The target is preprotein translocase subunit SecB from Nocardia, possibly just one domain of it: MTDPAGKEHVYVAVGDLVDHVELTDVRFYEIAGRRSDTEDKQFSLQVVSRIEPTEIEIRCQTAVEGGGAQYKVDAGAVFAIDPPGTVPPEVAHEFAEKVGVMSVYPYARSAVANLGAQLNVDRPTLPLLRADNVRLNTPDAAPESDSG

The starting binder is a nanobody, numbered sequentially: QVQLVESGGGLVQAGGSLRLSCAASGLTSSLRSMAWFRRAPGKEREFVAAINLGDGITYYADSVKGRFTISRDHAKNTVSLQMNSLRPEDTAVYYCAASDWTLINSNVPESNFDYWGQGTRVTVSA

Computed backbone of the complex, before any changes:
């Protein structure tokens, strides 16, 4: 879809966006592990995005507790967008769920395994995520759409 | 580059209401989300509520769902937290935070937020 007038392209569906992105980097913002006596096993995953006409980053903050340690891995997958274009919020949300998280998660799994080895604790195992089954919480109704 | 100033804190009896406000100034055009966090005495700072500035989608901690409402002014420089049915457990210093990141799910760690206010104290008496 070439824009001969130089007008900005709009990615109207996740499939359209996926056909025009390339994973160019994985950025680590935090890699942390510490020994802990916690008996509770916990896993949490927080997802944020940043979008520019030429780039989308899906950043996942993974926290794992159990097996004698606590772990936090904060990493983002960086996708170049070509041609440059607008990614509507609903497309970005679906892209994060179906592509972005799945692109970052193996790096988080590897980092947690390496941290566990360095702490000399049993090898931690992160849960299996499936691309069509990534669970992102449904947002509440938008409050600035208030009745005024 | 971005300054956040909270207001509206104070003393209120259990069951009462308060409205907190956060005014953002400086280079605010890059902001994508704003949030409220709180720190109770002797506890770590915890997420309360957040809003994406682009589409207005909101997120709430489970402990405040149905009681607190985050909203923004159409001017995009002010975010408010309406706190209803207040409990003594809501006693805390409340902090406004802002981020260049759009939130995708509701479990929002404070490490996503680069800009922080000084906080406003809320005390809920039994």
């Amino acid at each position: 879809m070439t824009d001969p007038a130089g007008k900005e392209h709009v990615y109207v569906a996740v499939g359209d966006l996926v056909d025009h992105v390339e994973l160019t980097d994985v950025r680590f913002y935090e890699i942390a592990g510490r020994r802990s006596d916690t008996e509770d096993k916990q896993f949490s995953l927080q997802v944020v995005s940043r979008i520019e006409p030429t780039e989308i980053e899906i950043r996942c903050q993974t926290a794992v507790e159990g097996g004698g340690a606590q772990y936090k891995v904060d990493a983002g997958a960086v996708f170049a967008i070509d041609p440059p274009g607008t990614v509507p919020p609903e497309v970005a949300h679906e892209f994060a769920e179906k592509v972005g998280v799945m692109s970052v998660y193996p790096y988080a799994r590897s980092a947690v395994a390496n941290l566990g080895a360095q702490l000399n604790v049993d090898r931690p195992t992160l849960p299996l995520l499936r691309a069509d089954n990534v669970r992102l919480n449904t947002p509440d109704a938008a409050p600035e759409s208030d009745s005024g | 580059q971005v300054q956040l100033v909270e207001s509206g804190g104070g003393l209120v009896q259990a069951g009462g209401s308060l409205r907190l406000s956060c005014a953002a100034s400086g280079l605010t055009s890059s902001l994508r989300s704003m949030a409220w966090f709180r720190r109770a005495p002797g506890k770590e700072r915890e997420f309360v509520a957040a809003i994406n500035l682009g589409d207005g989608i909101t997120y709430y901690a489970d402990s405040v769902k149905g009681r607190f409402t985050i909203s923004r002014d159409h001017a995009k420089n002010t975010v408010s937290l309406q706190m209803n049915s207040l409990r003594p457990e809501d006693t805390a210093v409340y902090y406004c935070a802002a981020s260049d990141w759009t939130l995708i799910n509701s479990n929002v760690p404070e490490s996503n937020f680069d800009y922080w206010g000084q906080g406003t104290r809320v005390t809920v008496s039994a």

All structures and effects here are computer predictions, and none has been confirmed by experiment.

Problem: The binder's S111, in CDR3, hydrogen-bonds to target Q61. What does S to A at position 111 do?

Solution: Predicted binding is weaker, so the starting design stays. The new complex is uncertain, but alanine lacks the hydroxyl for that bond, which may explain the loss.

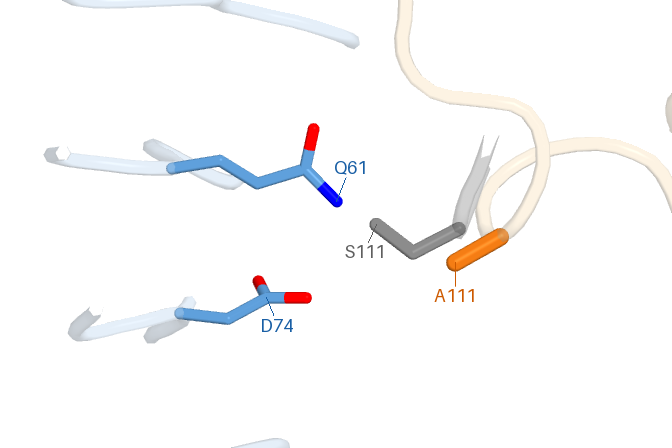
S to A at position 111 near target Q61 and D74, with the old side chain gray, the new one orange and target residues blue. Here and below, any dashes link polar atoms that lie close in one sampled model; the text follows the consensus of the predictions, so the two can differ.

Problem: T102 in CDR3 shares a backbone hydrogen bond with target S49. How does T to H at position 102 fare?

Solution: It brings a large predicted loss, and the binder cannot be placed reliably. Histidine's ring may be too bulky where the backbones meet.

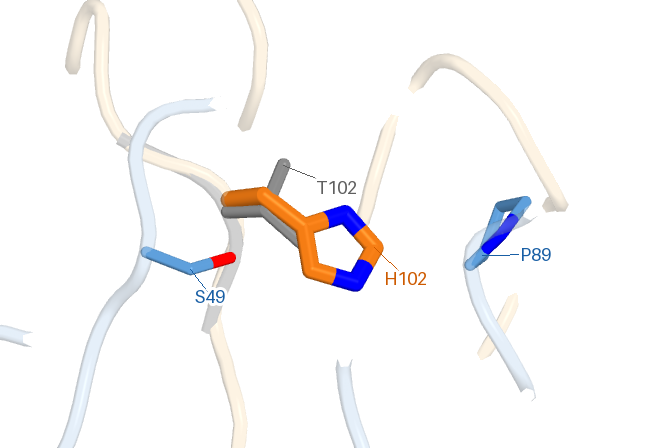
T to H at position 102, with target S49 and P89.

Problem: V108 in CDR3 only grazes target Q46. What follows from V to I at position 108?

Solution: Predicted binding is much weaker. No dependable structure emerges, and valine's faint contact does not explain why one extra carbon costs so much.

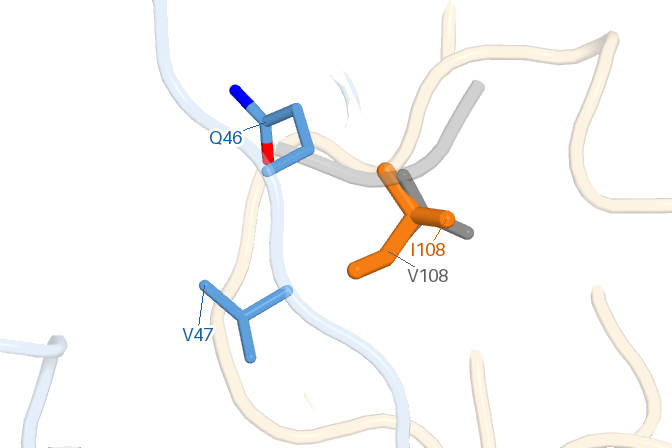
V to I at position 108, with target Q46 and V47.

Problem: S106 in CDR3 hydrogen-bonds to target N137. What happens with S to Y at position 106?

Solution: The predicted loss is large. The new contacts are uncertain, but an aromatic ring probably cannot fit where the small serine sits.

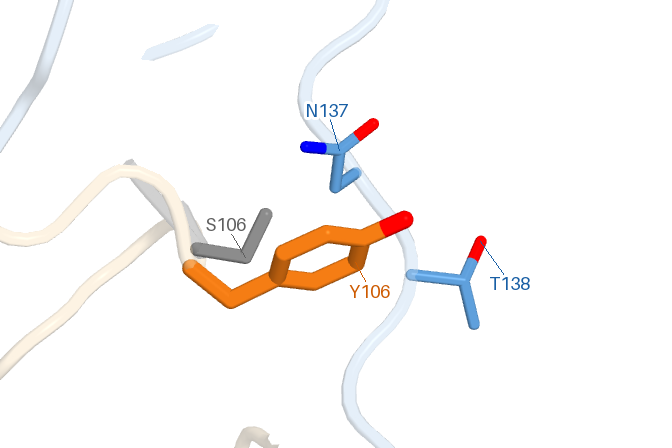
S to Y at position 106, with target N137 and T138.

Problem: T58 in CDR2 brushes target P139, D140 and P143. What does T to L at position 58 do?

Solution: This is a predicted loss, leaving the start as the best design so far. The binder's placement is unclear, and such light contacts offer no explanation.

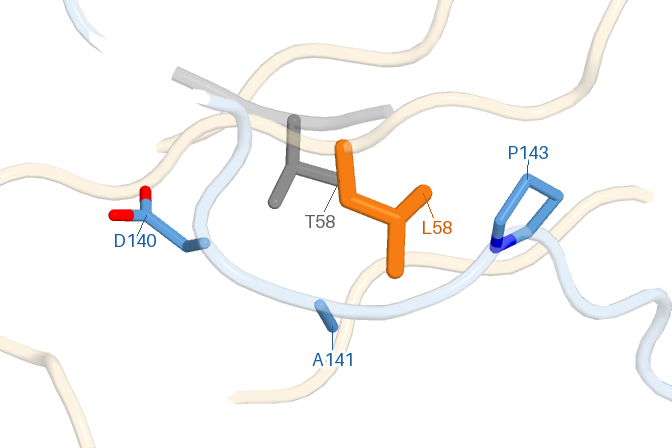
T to L at position 58, with target D140, A141 and P143.

Problem: N112 in CDR3 rests against target V48 and hydrogen-bonds to Q61. How does N to T at position 112 fare?

Solution: Predicted binding is stronger, and the edit is kept. Threonine retains the Q61 bond but loses the V48 contact. Its shorter, branched side chain may supply that bond from a steadier position.

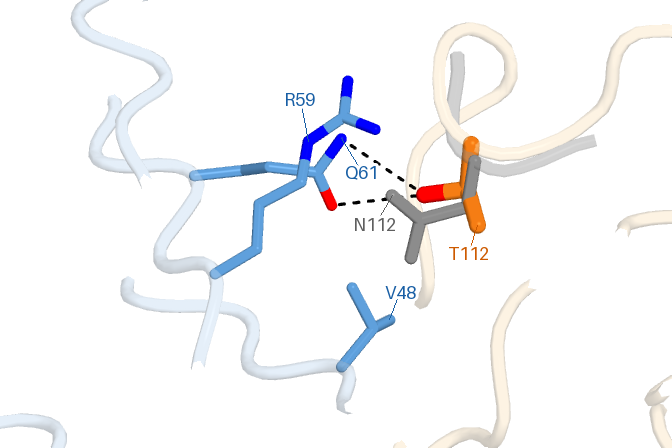
N to T at position 112, with target V48, R59 and Q61.

Problem: I104 in CDR3 shares a backbone hydrogen bond with target V47 and touches V47, V48, S49 and A96. What follows from I to L at position 104?

Solution: A predicted gain makes this the best design so far. Leucine keeps the V47 bond and the contacts along that strand, trades target A96 for H93 and L136, and adds a hydrogen bond between its backbone and H93. The binder's N105 moves its packing from target V47 to L136. Leucine's branching may better fill the space between the target's strand, helix and loop.

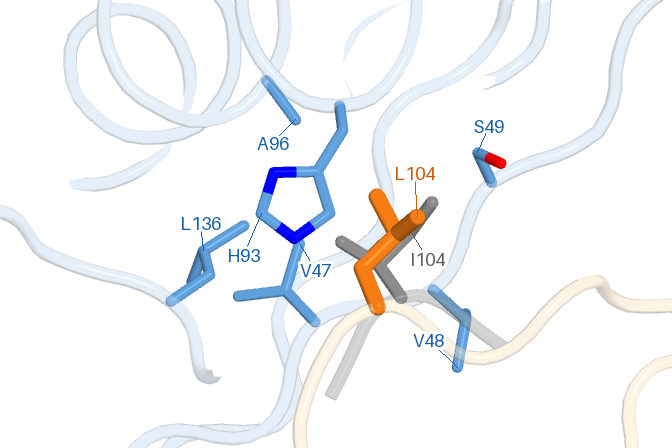
I to L at position 104, with target V47, V48, S49, H93, A96 and L136.

Problem: D55 in CDR2 lies against P89 in a target helix. What happens with D to I at position 55?

Solution: Predicted binding is far weaker, so aspartate stays. Isoleucine still touches P89, but the binder shifts. Aspartate may help shape the loop, though the contacts do not settle this.

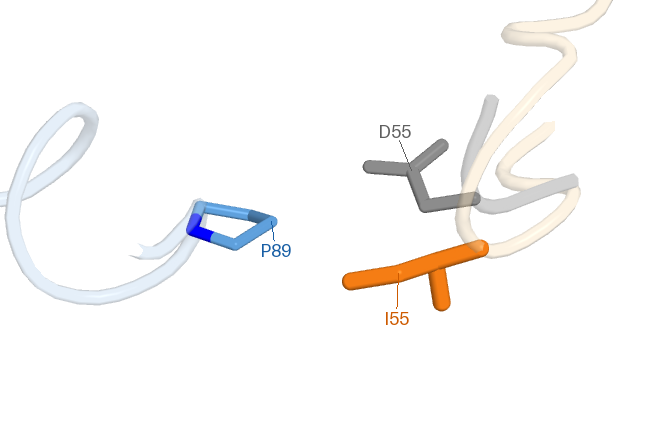
D to I at position 55, with target P89.

Problem: Y59 in CDR2 leans on target P139. What does Y to E at position 59 do?

Solution: The result is a predicted loss. Glutamate touches and hydrogen-bonds to target N137 instead, which apparently does not make up for the ring's broad surface.

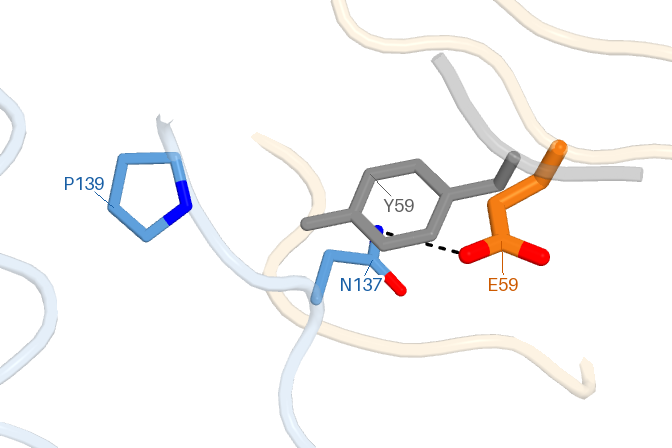
Y to E at position 59, with target N137 and P139.

Problem: W101 in CDR3 contacts target Y29, V48, S49, R50, E57 and R59. How does W to I at position 101 fare?

Solution: A large predicted loss follows, with no trustworthy arrangement of the complex. Isoleucine is hydrophobic but probably too small to cover these strands.

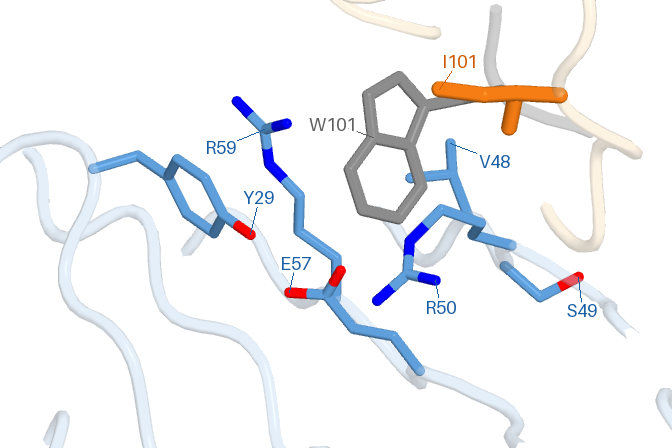
W to I at position 101, with target Y29, V48, S49, R50, E57 and R59.

Problem: D114 in CDR3 has no consistent contact with the target. What follows from D to K at position 114?

Solution: Predicted binding is stronger, and the edit joins T112 and L104 in the best design so far. The binder shifts, yet lysine finds no lasting partner either, so direct contacts do not explain the gain. Reversing the charge might alter loop shape or longer-range electrostatics.

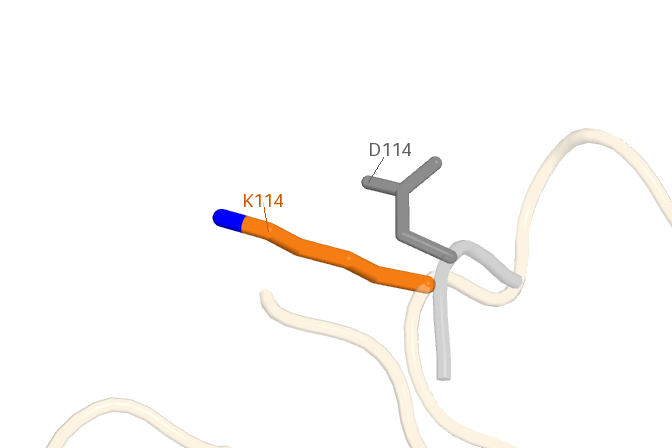
D to K at position 114, with no target residue near enough to draw.

Problem: The binder's Y59 now rests against target N137. What happens with Y to I at position 59?

Solution: Predicted binding weakens, and tyrosine stays. Isoleucine still touches N137. The binder's N107 gains a backbone hydrogen bond to target Q46, while its P109 loses contact with target Q61. Since glutamate also loses here, the aromatic ring may be what matters.

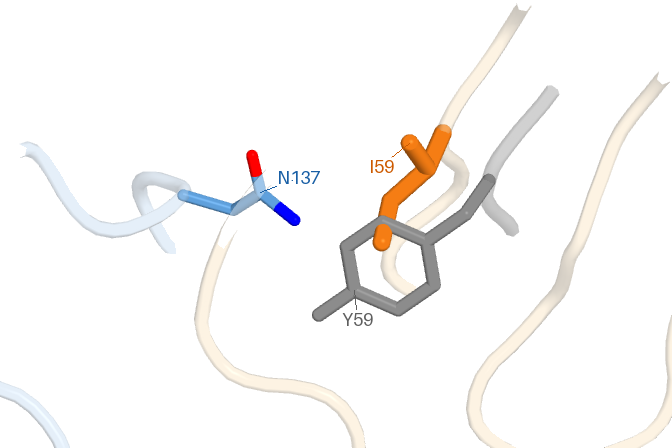
Y to I at position 59, with target N137.

Problem: The binder's T102 still pairs backbones with target S49. What does T to V at position 102 do?

Solution: Predicted binding is essentially unchanged, so threonine is retained. Valine keeps the backbone bond and resembles threonine in shape. Taken with the histidine result, this suggests that compact size matters more than the hydroxyl.

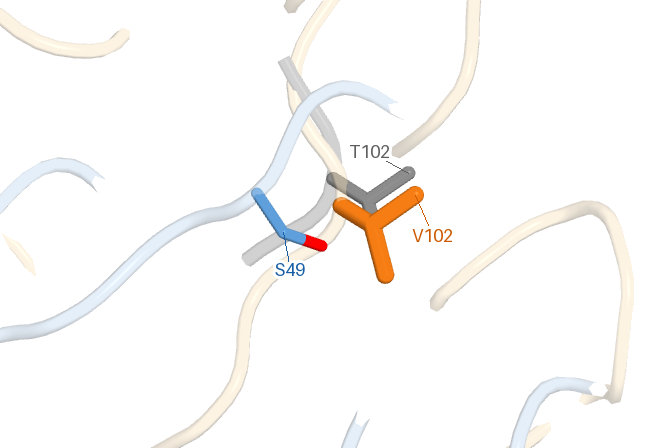
T to V at position 102, with target S49.

Problem: N105 in CDR3 hydrogen-bonds to the backbone of target L45 and V47 and touches Q46 and L136. How does N to R at position 105 fare?

Solution: It gives a predicted loss. Arginine keeps the L45 bond and touches V47 and L136, but loses the V47 bond. The binder shifts, its K65 forming a salt bridge with target D140 and its L104 leaving target S49. Asparagine's short amide probably matches the strand's backbone better.

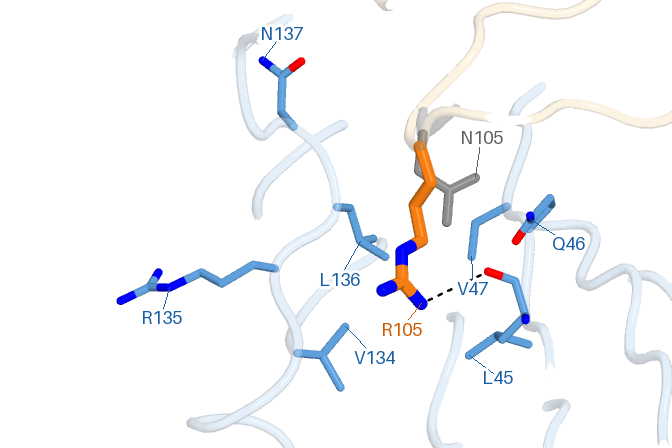
N to R at position 105, with target L45, Q46, V47, V134, R135, L136 and N137.

Problem: The binder's W101 still spans target Y29, V48, S49, R50, E57 and R59. What follows from W to N at position 101?

Solution: Predicted binding is much weaker. Asparagine reaches only V48 and S49. The binder's N105 trades target L136 for N137, to which the binder's S106 also gains a hydrogen bond. As with isoleucine, losing the wide ring is the likely cause.

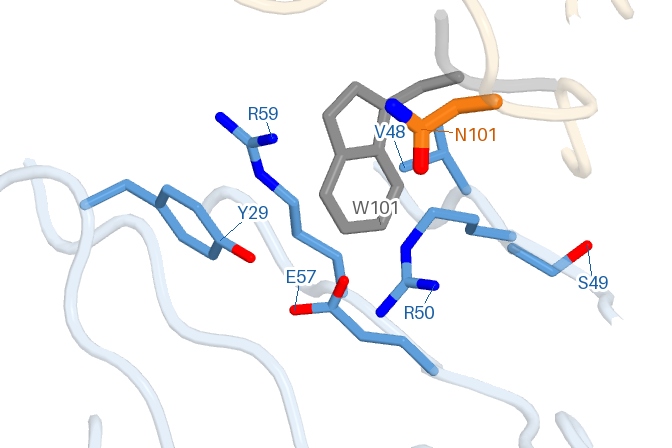
W to N at position 101, with target Y29, V48, S49, R50, E57 and R59.

The best design overall combines I to L at position 104, N to T at position 112 and D to K at position 114. Its interface is confidently modelled, and its predicted binding is far stronger than the start's.

Its sequence is: QVQLVESGGGLVQAGGSLRLSCAASGLTSSLRSMAWFRRAPGKEREFVAAINLGDGITYYADSVKGRFTISRDHAKNTVSLQMNSLRPEDTAVYYCAASDWTLLNSNVPESTFKYWGQGTRVTVSA

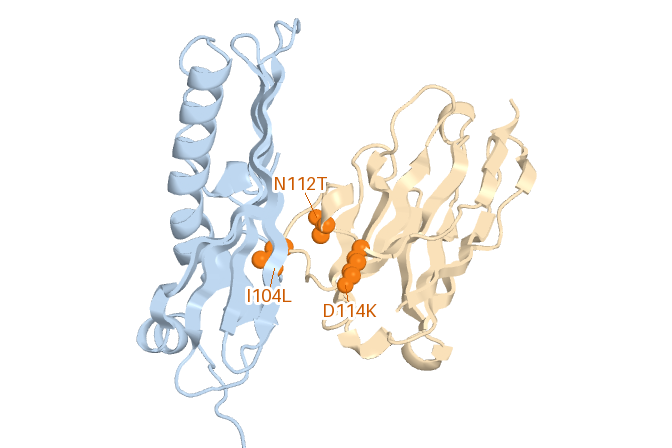
The final complex, with the target pale blue, the binder pale orange and side chains that differ from the start as orange spheres.

The predictions favor a CDR3 that lies along target L45 to R50, held by the backbones of binder residues 102 and 104 and by asparagine at 105. In the binder, they favor broad tryptophan at 101, compact threonine or valine at 102, leucine at 104, and threonine at 112, which joins P109 in contacting target Q61. Aspartate at 55 and tyrosine at 59 add support from CDR2, and lysine is preferred to aspartate at 114 despite having no steady partner. The predictions argue against shrinking 101, placing rings at 102 or 106, lengthening 105 or 108, removing the hydroxyl at 111, and putting branched hydrophobic side chains at 55, 58 or 59.